# Substitutions in a minibinder against a DUF3786 domain

The site on this DUF3786 domain-containing protein from Desulfobacterales posed a mixed chemical problem. Its largely helical surface set aromatic and aliphatic side chains among lysines, arginines and a glutamate, so a partner had to cover nonpolar patches while accommodating nearby charges. The starting design, a 90-residue minibinder, met it with two helices. All structures and binding effects here were predicted by computation, not measured.

Target: MPIQEQVLILHYMMGGTSPVPASPGNWIAYREIPGASFYFGPFVKRAVNPLKKVFGRNVSGLVRAAEMLAGKAIEAGDAGFEFHLLPHAPMRLILWEGDEEFEPEANILFSESIADFFSPEDVAWYAGMLVYRLIALSV

Starting binder: QTYTAEFEFDASNPKLGEIIADLFLDIAEDMAEESGNLTYTVTSDDGKSIYVKFEFESDDPDSDREIFEAMDFLQDLHLMLSEFLKEANQ

This is the structural model for those sequences.
Amino acid sequence: MPIQEQVLILHYMMGGTSPVPASPGNWIAYREIPGASFYFGPFVKRAVNPLKKVFGRNVSGLVRAAEMLAGKAIEAGDAGFEFHLLPHAPMRLILWEGDEEFEPEANILFSESIADFFSPEDVAWYAGMLVYRLIALSV
Amino acid sequence: QTYTAEFEFDASNPKLGEIIADLFLDIAEDMAEESGNLTYTVTSDDGKSIYVKFEFESDDPDSDREIFEAMDFLQDLHLMLSEFLKEANQ
């Protein structure tokens, strides 16, 4: 297990002792995470931009990879999926496919409880983990 | 002044290694200015590694700071991608 993944899991276990499950349907953007403004640039460069670069004109590739990673399809964008890699910190990934007129767009959303477990830096790492696993599955 | 950095990517899985190195390069190019401040060379070592070498050219001290910030970002990104490649290649 990579060292950064071990650190992420330790932070999840230390912060996530609440017996209350994550509240479904309350999804926040990265910028809404307390203290996130400093890490927003790195988050976009490490996770959002690679997602758009690899899948922005290959939505079917994203769908196949997401299904292999047990993502749950949601009705959002040209392809949307919800992932429960960590049960109390789910993520949503939404992609709008680009064409000649429009650049692709993507968003990664987090449960509102994510700040109970992760700093903004941890969240950027967590999102990157999801994206690069999807890239590996698409190869 | 010319600043150089070289990054190695495990290519034990050549297809994944090539995609990761290309993605790394694309991110680096998006960070570089269109003025030609960044040049690069990609070298392959018979399916074992892919090396990406960057050369950053500086005309003044203000651009030096931006170059060092870009190099720091690329170094952090390389660490993340290298850890990912170790996991994916198990």

Each mutant was built from and compared with the baseline, the best design up to that point. Substitutions always refer to the binder.

## Lys15Glu + Asp26Tyr

Given Lys15Glu + Asp26Tyr, the mutant was expected to bind more weakly than the baseline. On the first helix, Lys15 had rested against target Val139 and Asp26 against target Lys53. The mutant could not be placed reliably on the target. Losing an acid beside Lys53 may have hurt, but the two effects could not be separated. Neither substitution was kept.

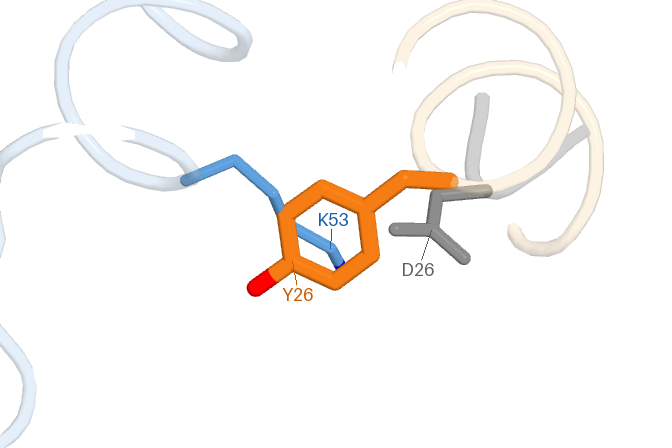
Asp26Tyr near target Lys53, overlaid on the baseline pose, with the old side chain gray, the new one orange and target residues blue. Throughout, dashed lines are the polar contacts of just the one model drawn; the discussion ignores those that don't recur across predictions.

## Leu77Lys

In silico, the affinity of Leu77Lys declined relative to the baseline. Leu77, on the second helix, had grazed target Tyr132, and the lysine left the binding mode uncertain. A positive charge was plausibly unwelcome so near target Lys45 and Arg46. Leucine stayed.

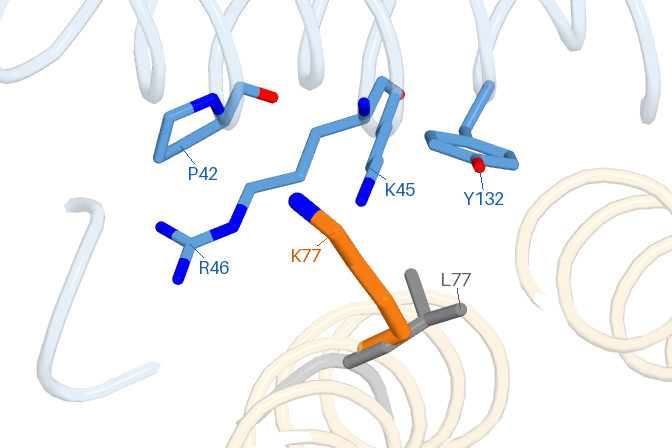
Leu77Lys overlaid on the baseline pose, with target Pro42, Lys45, Arg46 and Tyr132.

## Lys15Phe

Lys15Phe pushed predicted binding downward and was dropped. Lysine had lain against target Val139, presumably through its hydrocarbon stem, whereas phenylalanine gave no dependable complex. A nonpolar neighbor was evidently not enough to make a rigid ring suitable here.

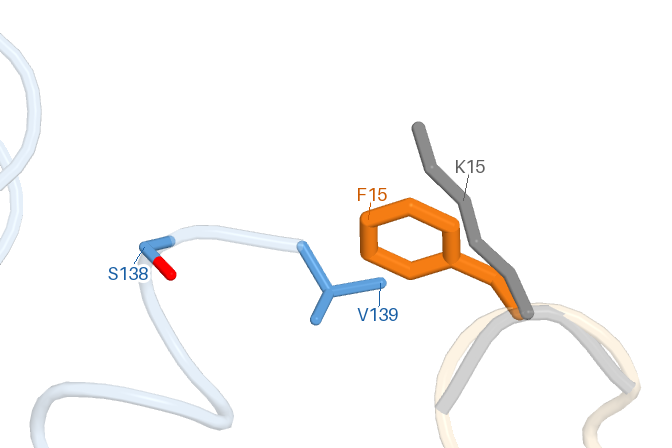
Lys15Phe overlaid on the baseline pose, beside target Ser138 and Val139.

## Ile27Leu

For Ile27Leu, the computed strength of binding shrank. Ile27, on the first helix, had made only glancing contact with target Lys45, Pro50 and Tyr132, yet its isomer had no well-defined pose. Such light contacts did not explain the loss, and isoleucine was retained.

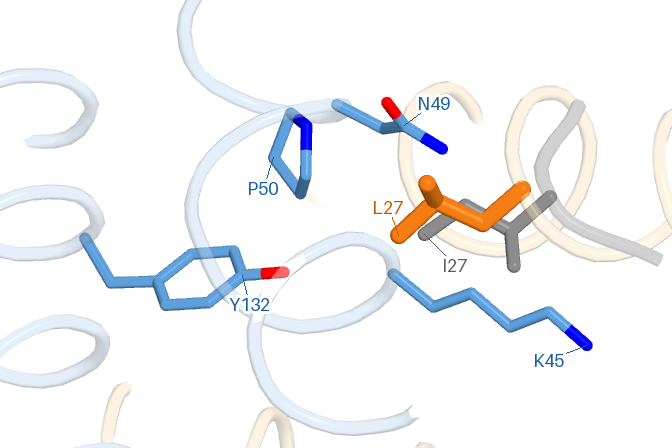
Ile27Leu overlaid on the baseline pose, with target Lys45, Asn49, Pro50 and Tyr132.

## Glu66Lys

With Glu66Lys, the mutant was expected to surpass the baseline in binding. Neither residue at this second-helix position made persistent contact with the target, so the interface offered no explanation. The charge reversal may have acted through the binder's own fold. This mutant became the baseline.

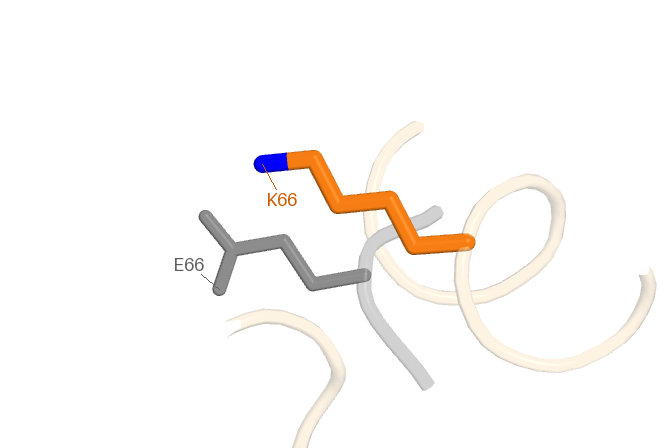
Glu66Lys, with no target residue near enough to be drawn.

## Leu23Gln

The modelled affinity of Leu23Gln fell far below the baseline's. Leu23, on the first helix, had nestled against target Pro50, Lys53 and Val54; with glutamine, no reliable arrangement emerged. An amide probably paid to shed water on this largely nonpolar patch without finding good hydrogen-bond partners. It was discarded.

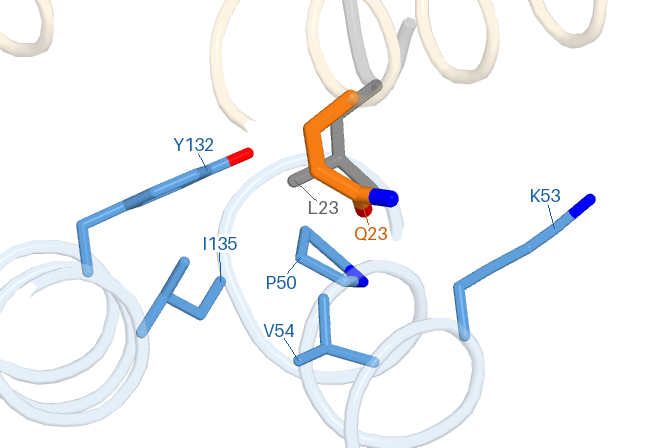
Leu23Gln with target Pro50, Lys53, Val54, Tyr132 and Ile135.

## Leu16Arg + Asp26Asn

Leu16Arg + Asp26Asn drove predicted binding sharply downward, and the pair was set aside. In the baseline, Leu16 on the first helix covered target Ala136 and Val139, while Asp26 formed a salt bridge with target Lys53. The mutant, whose placement was uncertain, put a charge at the nonpolar contact and removed one from the ion pair. Either could have been responsible.

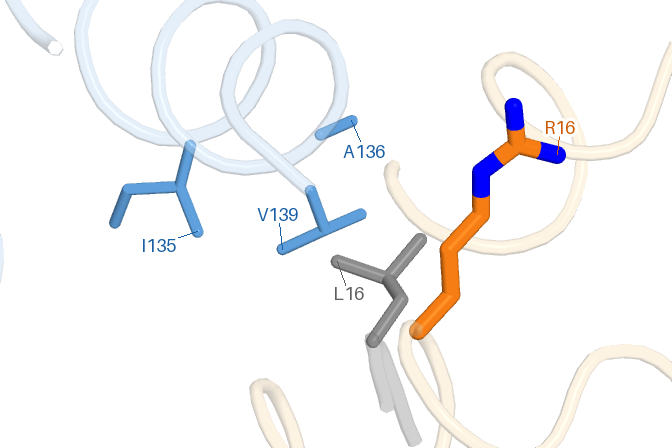
Leu16Arg overlaid on the baseline pose, facing target Ile135, Ala136 and Val139.

## Leu23Ile

For Leu23Ile, predicted binding grew much stronger. Isoleucine kept the contacts with target Pro50 and Lys53 but gave up the one with Val54, so added contacts did not account for the gain. Taken with the glutamine result, this suggested that the patch needed a hydrocarbon and was sensitive to where it branched. Ile23 was carried forward.

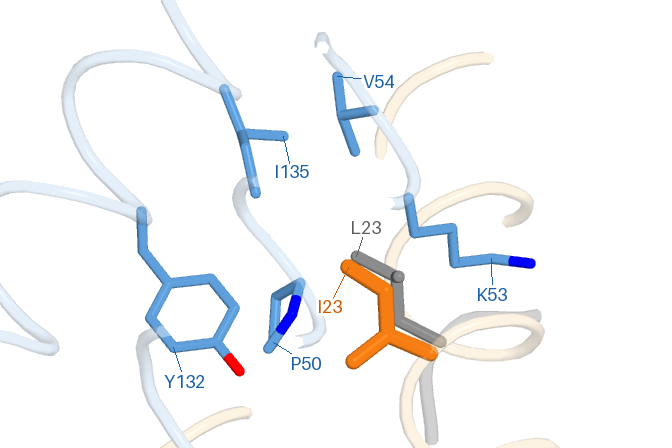
Leu23Ile with target Pro50, Lys53, Val54, Tyr132 and Ile135.

## Glu83Asn

Given Glu83Asn, binding was expected to roughly equal the baseline's. Glu83, on the second helix, had leaned on target Pro2. Asparagine did the same and added a hydrogen bond to target Gln4, which perhaps only replaced bonds to water. The baseline stood.

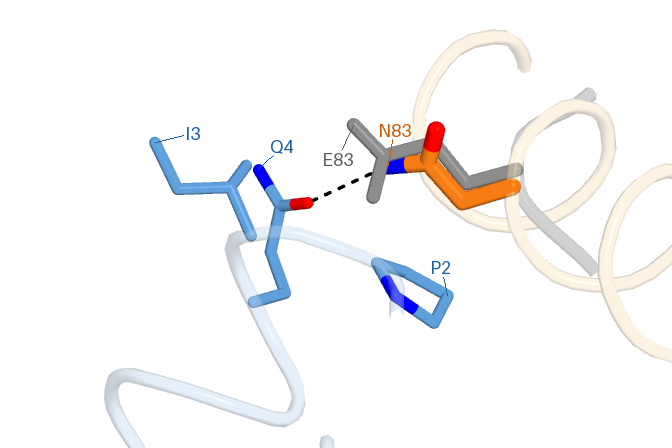
Glu83Asn beside target Pro2, Ile3 and Gln4.

## Asp22Asn

In silico, the affinity of Asp22Asn was on par with the baseline. Acid and amide alike only brushed target Lys53 from the first helix, so the charge seemed to contribute little in this design. Aspartate remained.

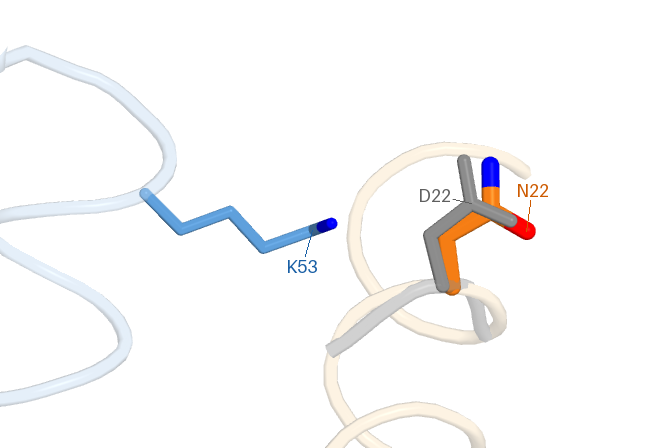
Asp22Asn near target Lys53.

## Leu16Tyr

Leu16Tyr sent computed binding steeply downward. Leucine had fitted against target Ala136 and Val139, but the tyrosine mutant found no convincing pose. Its long, flat, hydroxyl-tipped side chain probably matched this aliphatic surface poorly. Leucine was kept.

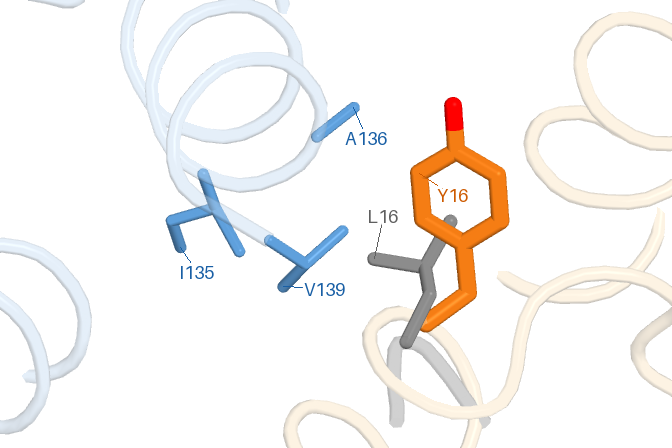
Leu16Tyr overlaid on the baseline pose, facing target Ile135, Ala136 and Val139.

## Glu83Phe

For Glu83Phe, the predicted strength of binding grew. The ring preserved the contact with target Pro2 and also lay against target Glu5. Since asparagine had removed the same charge without benefit, the gain more likely came from covering the target's N-terminal segment with a broad nonpolar face. Phe83 joined the baseline.

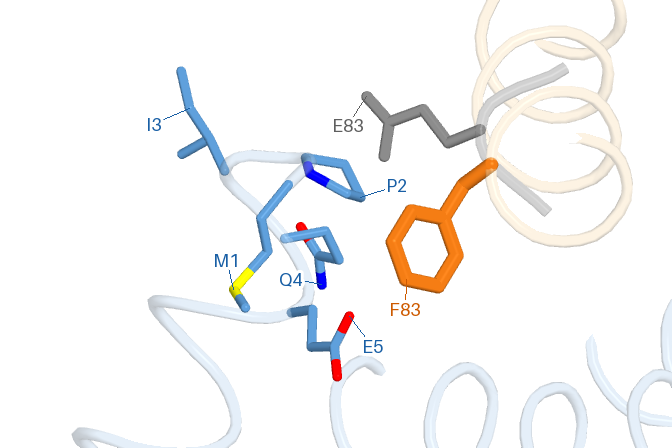
Glu83Phe with target Met1, Pro2, Ile3, Gln4 and Glu5.

## Ile20Leu

The Ile20Leu mutant was expected to bind about as well as the baseline. Both isomers reached target Tyr132 from the first helix, and binder Leu16 picked up a contact with target Ile135 to no clear advantage. The position appeared to accept either branching pattern, and Ile20 stayed.

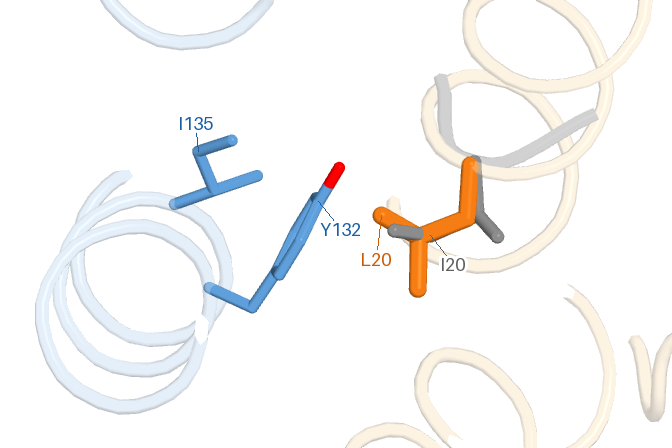
Ile20Leu beside target Tyr132 and Ile135.

## Leu16Val + Phe83Glu

The computed affinity of Leu16Val + Phe83Glu dropped far below the baseline's, and the complex was poorly defined. The pair shortened the side chain touching target Ala136 and Val139 and removed the ring from target Pro2 and Glu5. Glu83 had been less favorable earlier but had still allowed a defined pose, so valine probably added to the damage, perhaps by lacking leucine's reach. Both were rejected.

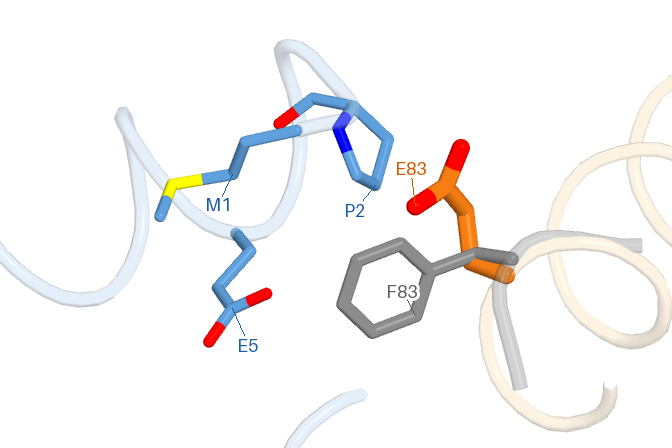
Phe83Glu overlaid on the baseline pose, with target Met1, Pro2 and Glu5.

## Leu81Ile

Leu81Ile pushed predicted binding a long way down. The second-helix side chain touched target Tyr132 before and after, and binder Met80 even gained a contact with target Gly128, so the contacts did not explain the loss. Branching next to the backbone may have strained the helix or its local packing. Leu81 was retained.

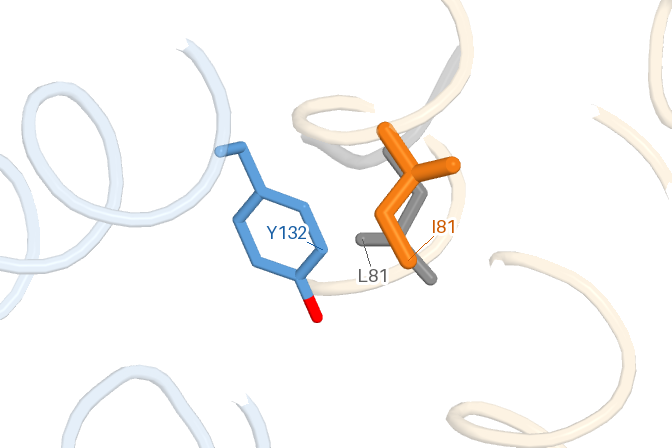
Leu81Ile against target Tyr132.

## Phe73Met

For Phe73Met, modelled binding persisted at about the baseline level. Phe73, on the second helix, had covered target Pro42 and Arg46, while methionine only skimmed Arg46. Binder Leu77 now met that arginine, possibly making up the difference. Phenylalanine stayed.

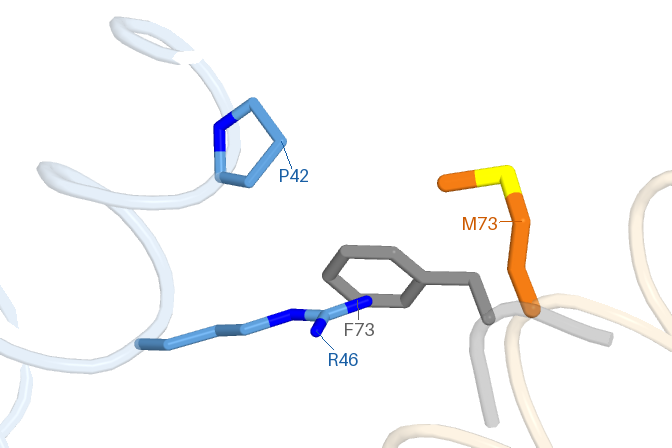
Phe73Met near target Pro42 and Arg46.

## Glu87Lys

Given Glu87Lys, the mutant was expected to fall far short of the baseline. Glu87, late in the second helix, had formed a salt bridge with target Arg133 despite lying near the like charge of target Glu5. Lysine made no lasting contact with either. The arginine pairing apparently outweighed any repulsion between the acids, and Glu87 was kept.

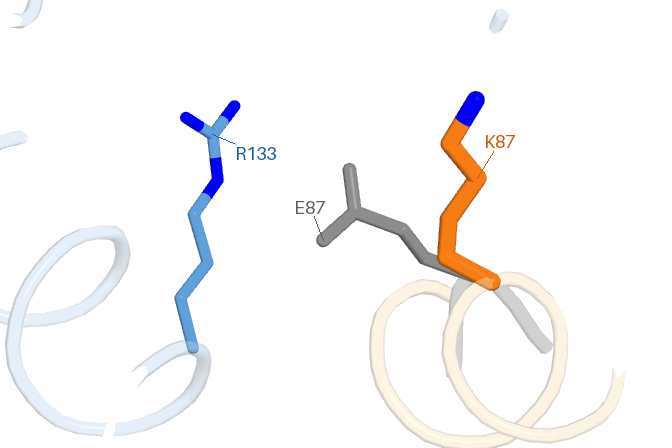
Glu87Lys near target Arg133.

## Phe84Ile + Lys86Glu

In silico, the affinity of Phe84Ile + Lys86Glu improved over the baseline. On the second helix, Ile84 kept phenylalanine's contacts with target Met129 and Tyr132 and added Arg133, while position 86 made no consistent target contact in either form. Elsewhere in the binder, Asp22 gained a salt bridge to target Lys53, Asp76 a hydrogen bond to target Gln4, and Leu77 a contact with target Tyr132. The helices may have seated more closely, though neither substitution could be credited alone. Both were carried forward.

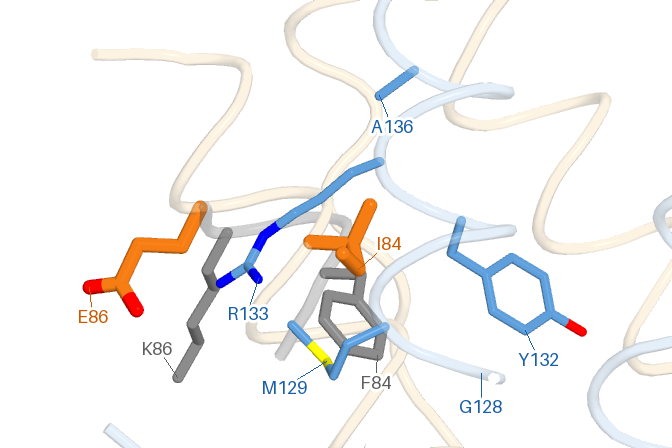
Phe84Ile + Lys86Glu, with target Gly128, Met129, Tyr132, Arg133 and Ala136.

## Asn13Ser

Asn13Ser left predicted binding essentially where it was. Asn13, in a binder loop, had just reached target Val139, and serine let go of it at no apparent cost, suggesting a peripheral contact. The baseline was unchanged.

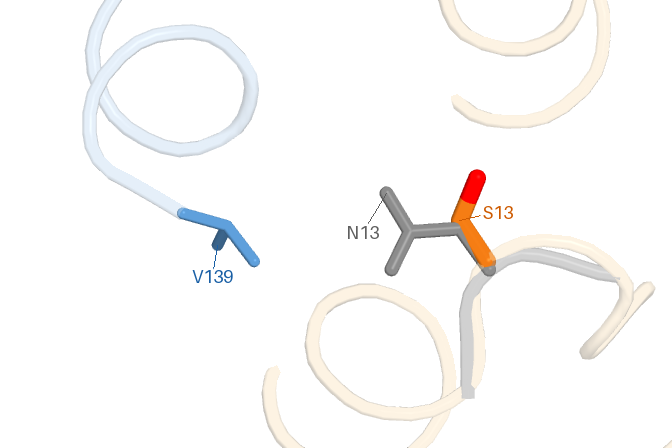
Asn13Ser near target Val139.

## The resulting design

The best design carried Leu23Ile + Glu66Lys + Glu83Phe + Phe84Ile + Lys86Glu. It was predicted to bind far better than the starting design, with a well-defined interface.

Final binder: QTYTAEFEFDASNPKLGEIIADIFLDIAEDMAEESGNLTYTVTSDDGKSIYVKFEFESDDPDSDRKIFEAMDFLQDLHLMLSFILEEANQ

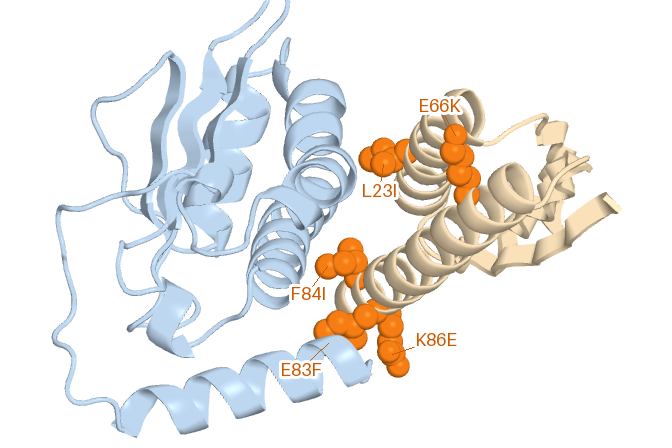
The final complex, with the target pale blue, the binder pale orange and side chains that differ from the start as orange spheres.

## What the target wanted

The predictions favored a nonpolar center around target Tyr132, formed by binder Ile20, Ile23, Leu77, Met80, Leu81 and Ile84, with Met80 also spanning target Arg46, Trp125, Gly128 and Met129. Shape mattered position by position: isoleucine was preferred at 23, leucine at 81 and isoleucine at 27, while 20 took either. Toward the edges, the models favored Leu16 against target Ala136 and Val139, Lys15 beside it, and an aromatic ring at 83 over the target's N terminus. Position 73 accepted phenylalanine or methionine.

Around this center, binder acids met target bases: Glu87 with Arg133, Asp22 and Asp26 with Lys53, and Asp30 with Lys45. The support was strongest for Glu87. Asp26 was changed only alongside other residues, Asp30 was never varied, and Asp22 was dispensable before its salt bridge formed.

The predictions argued against glutamine at 23, lysine at 77 or 87, and aromatic rings at 15 or 16. Arginine and valine at 16 also looked unfavorable, though each came with a second substitution. Overall, they favored closely fitting hydrophobic side chains bordered by acids, and an extra contact alone was no assurance of better predicted binding.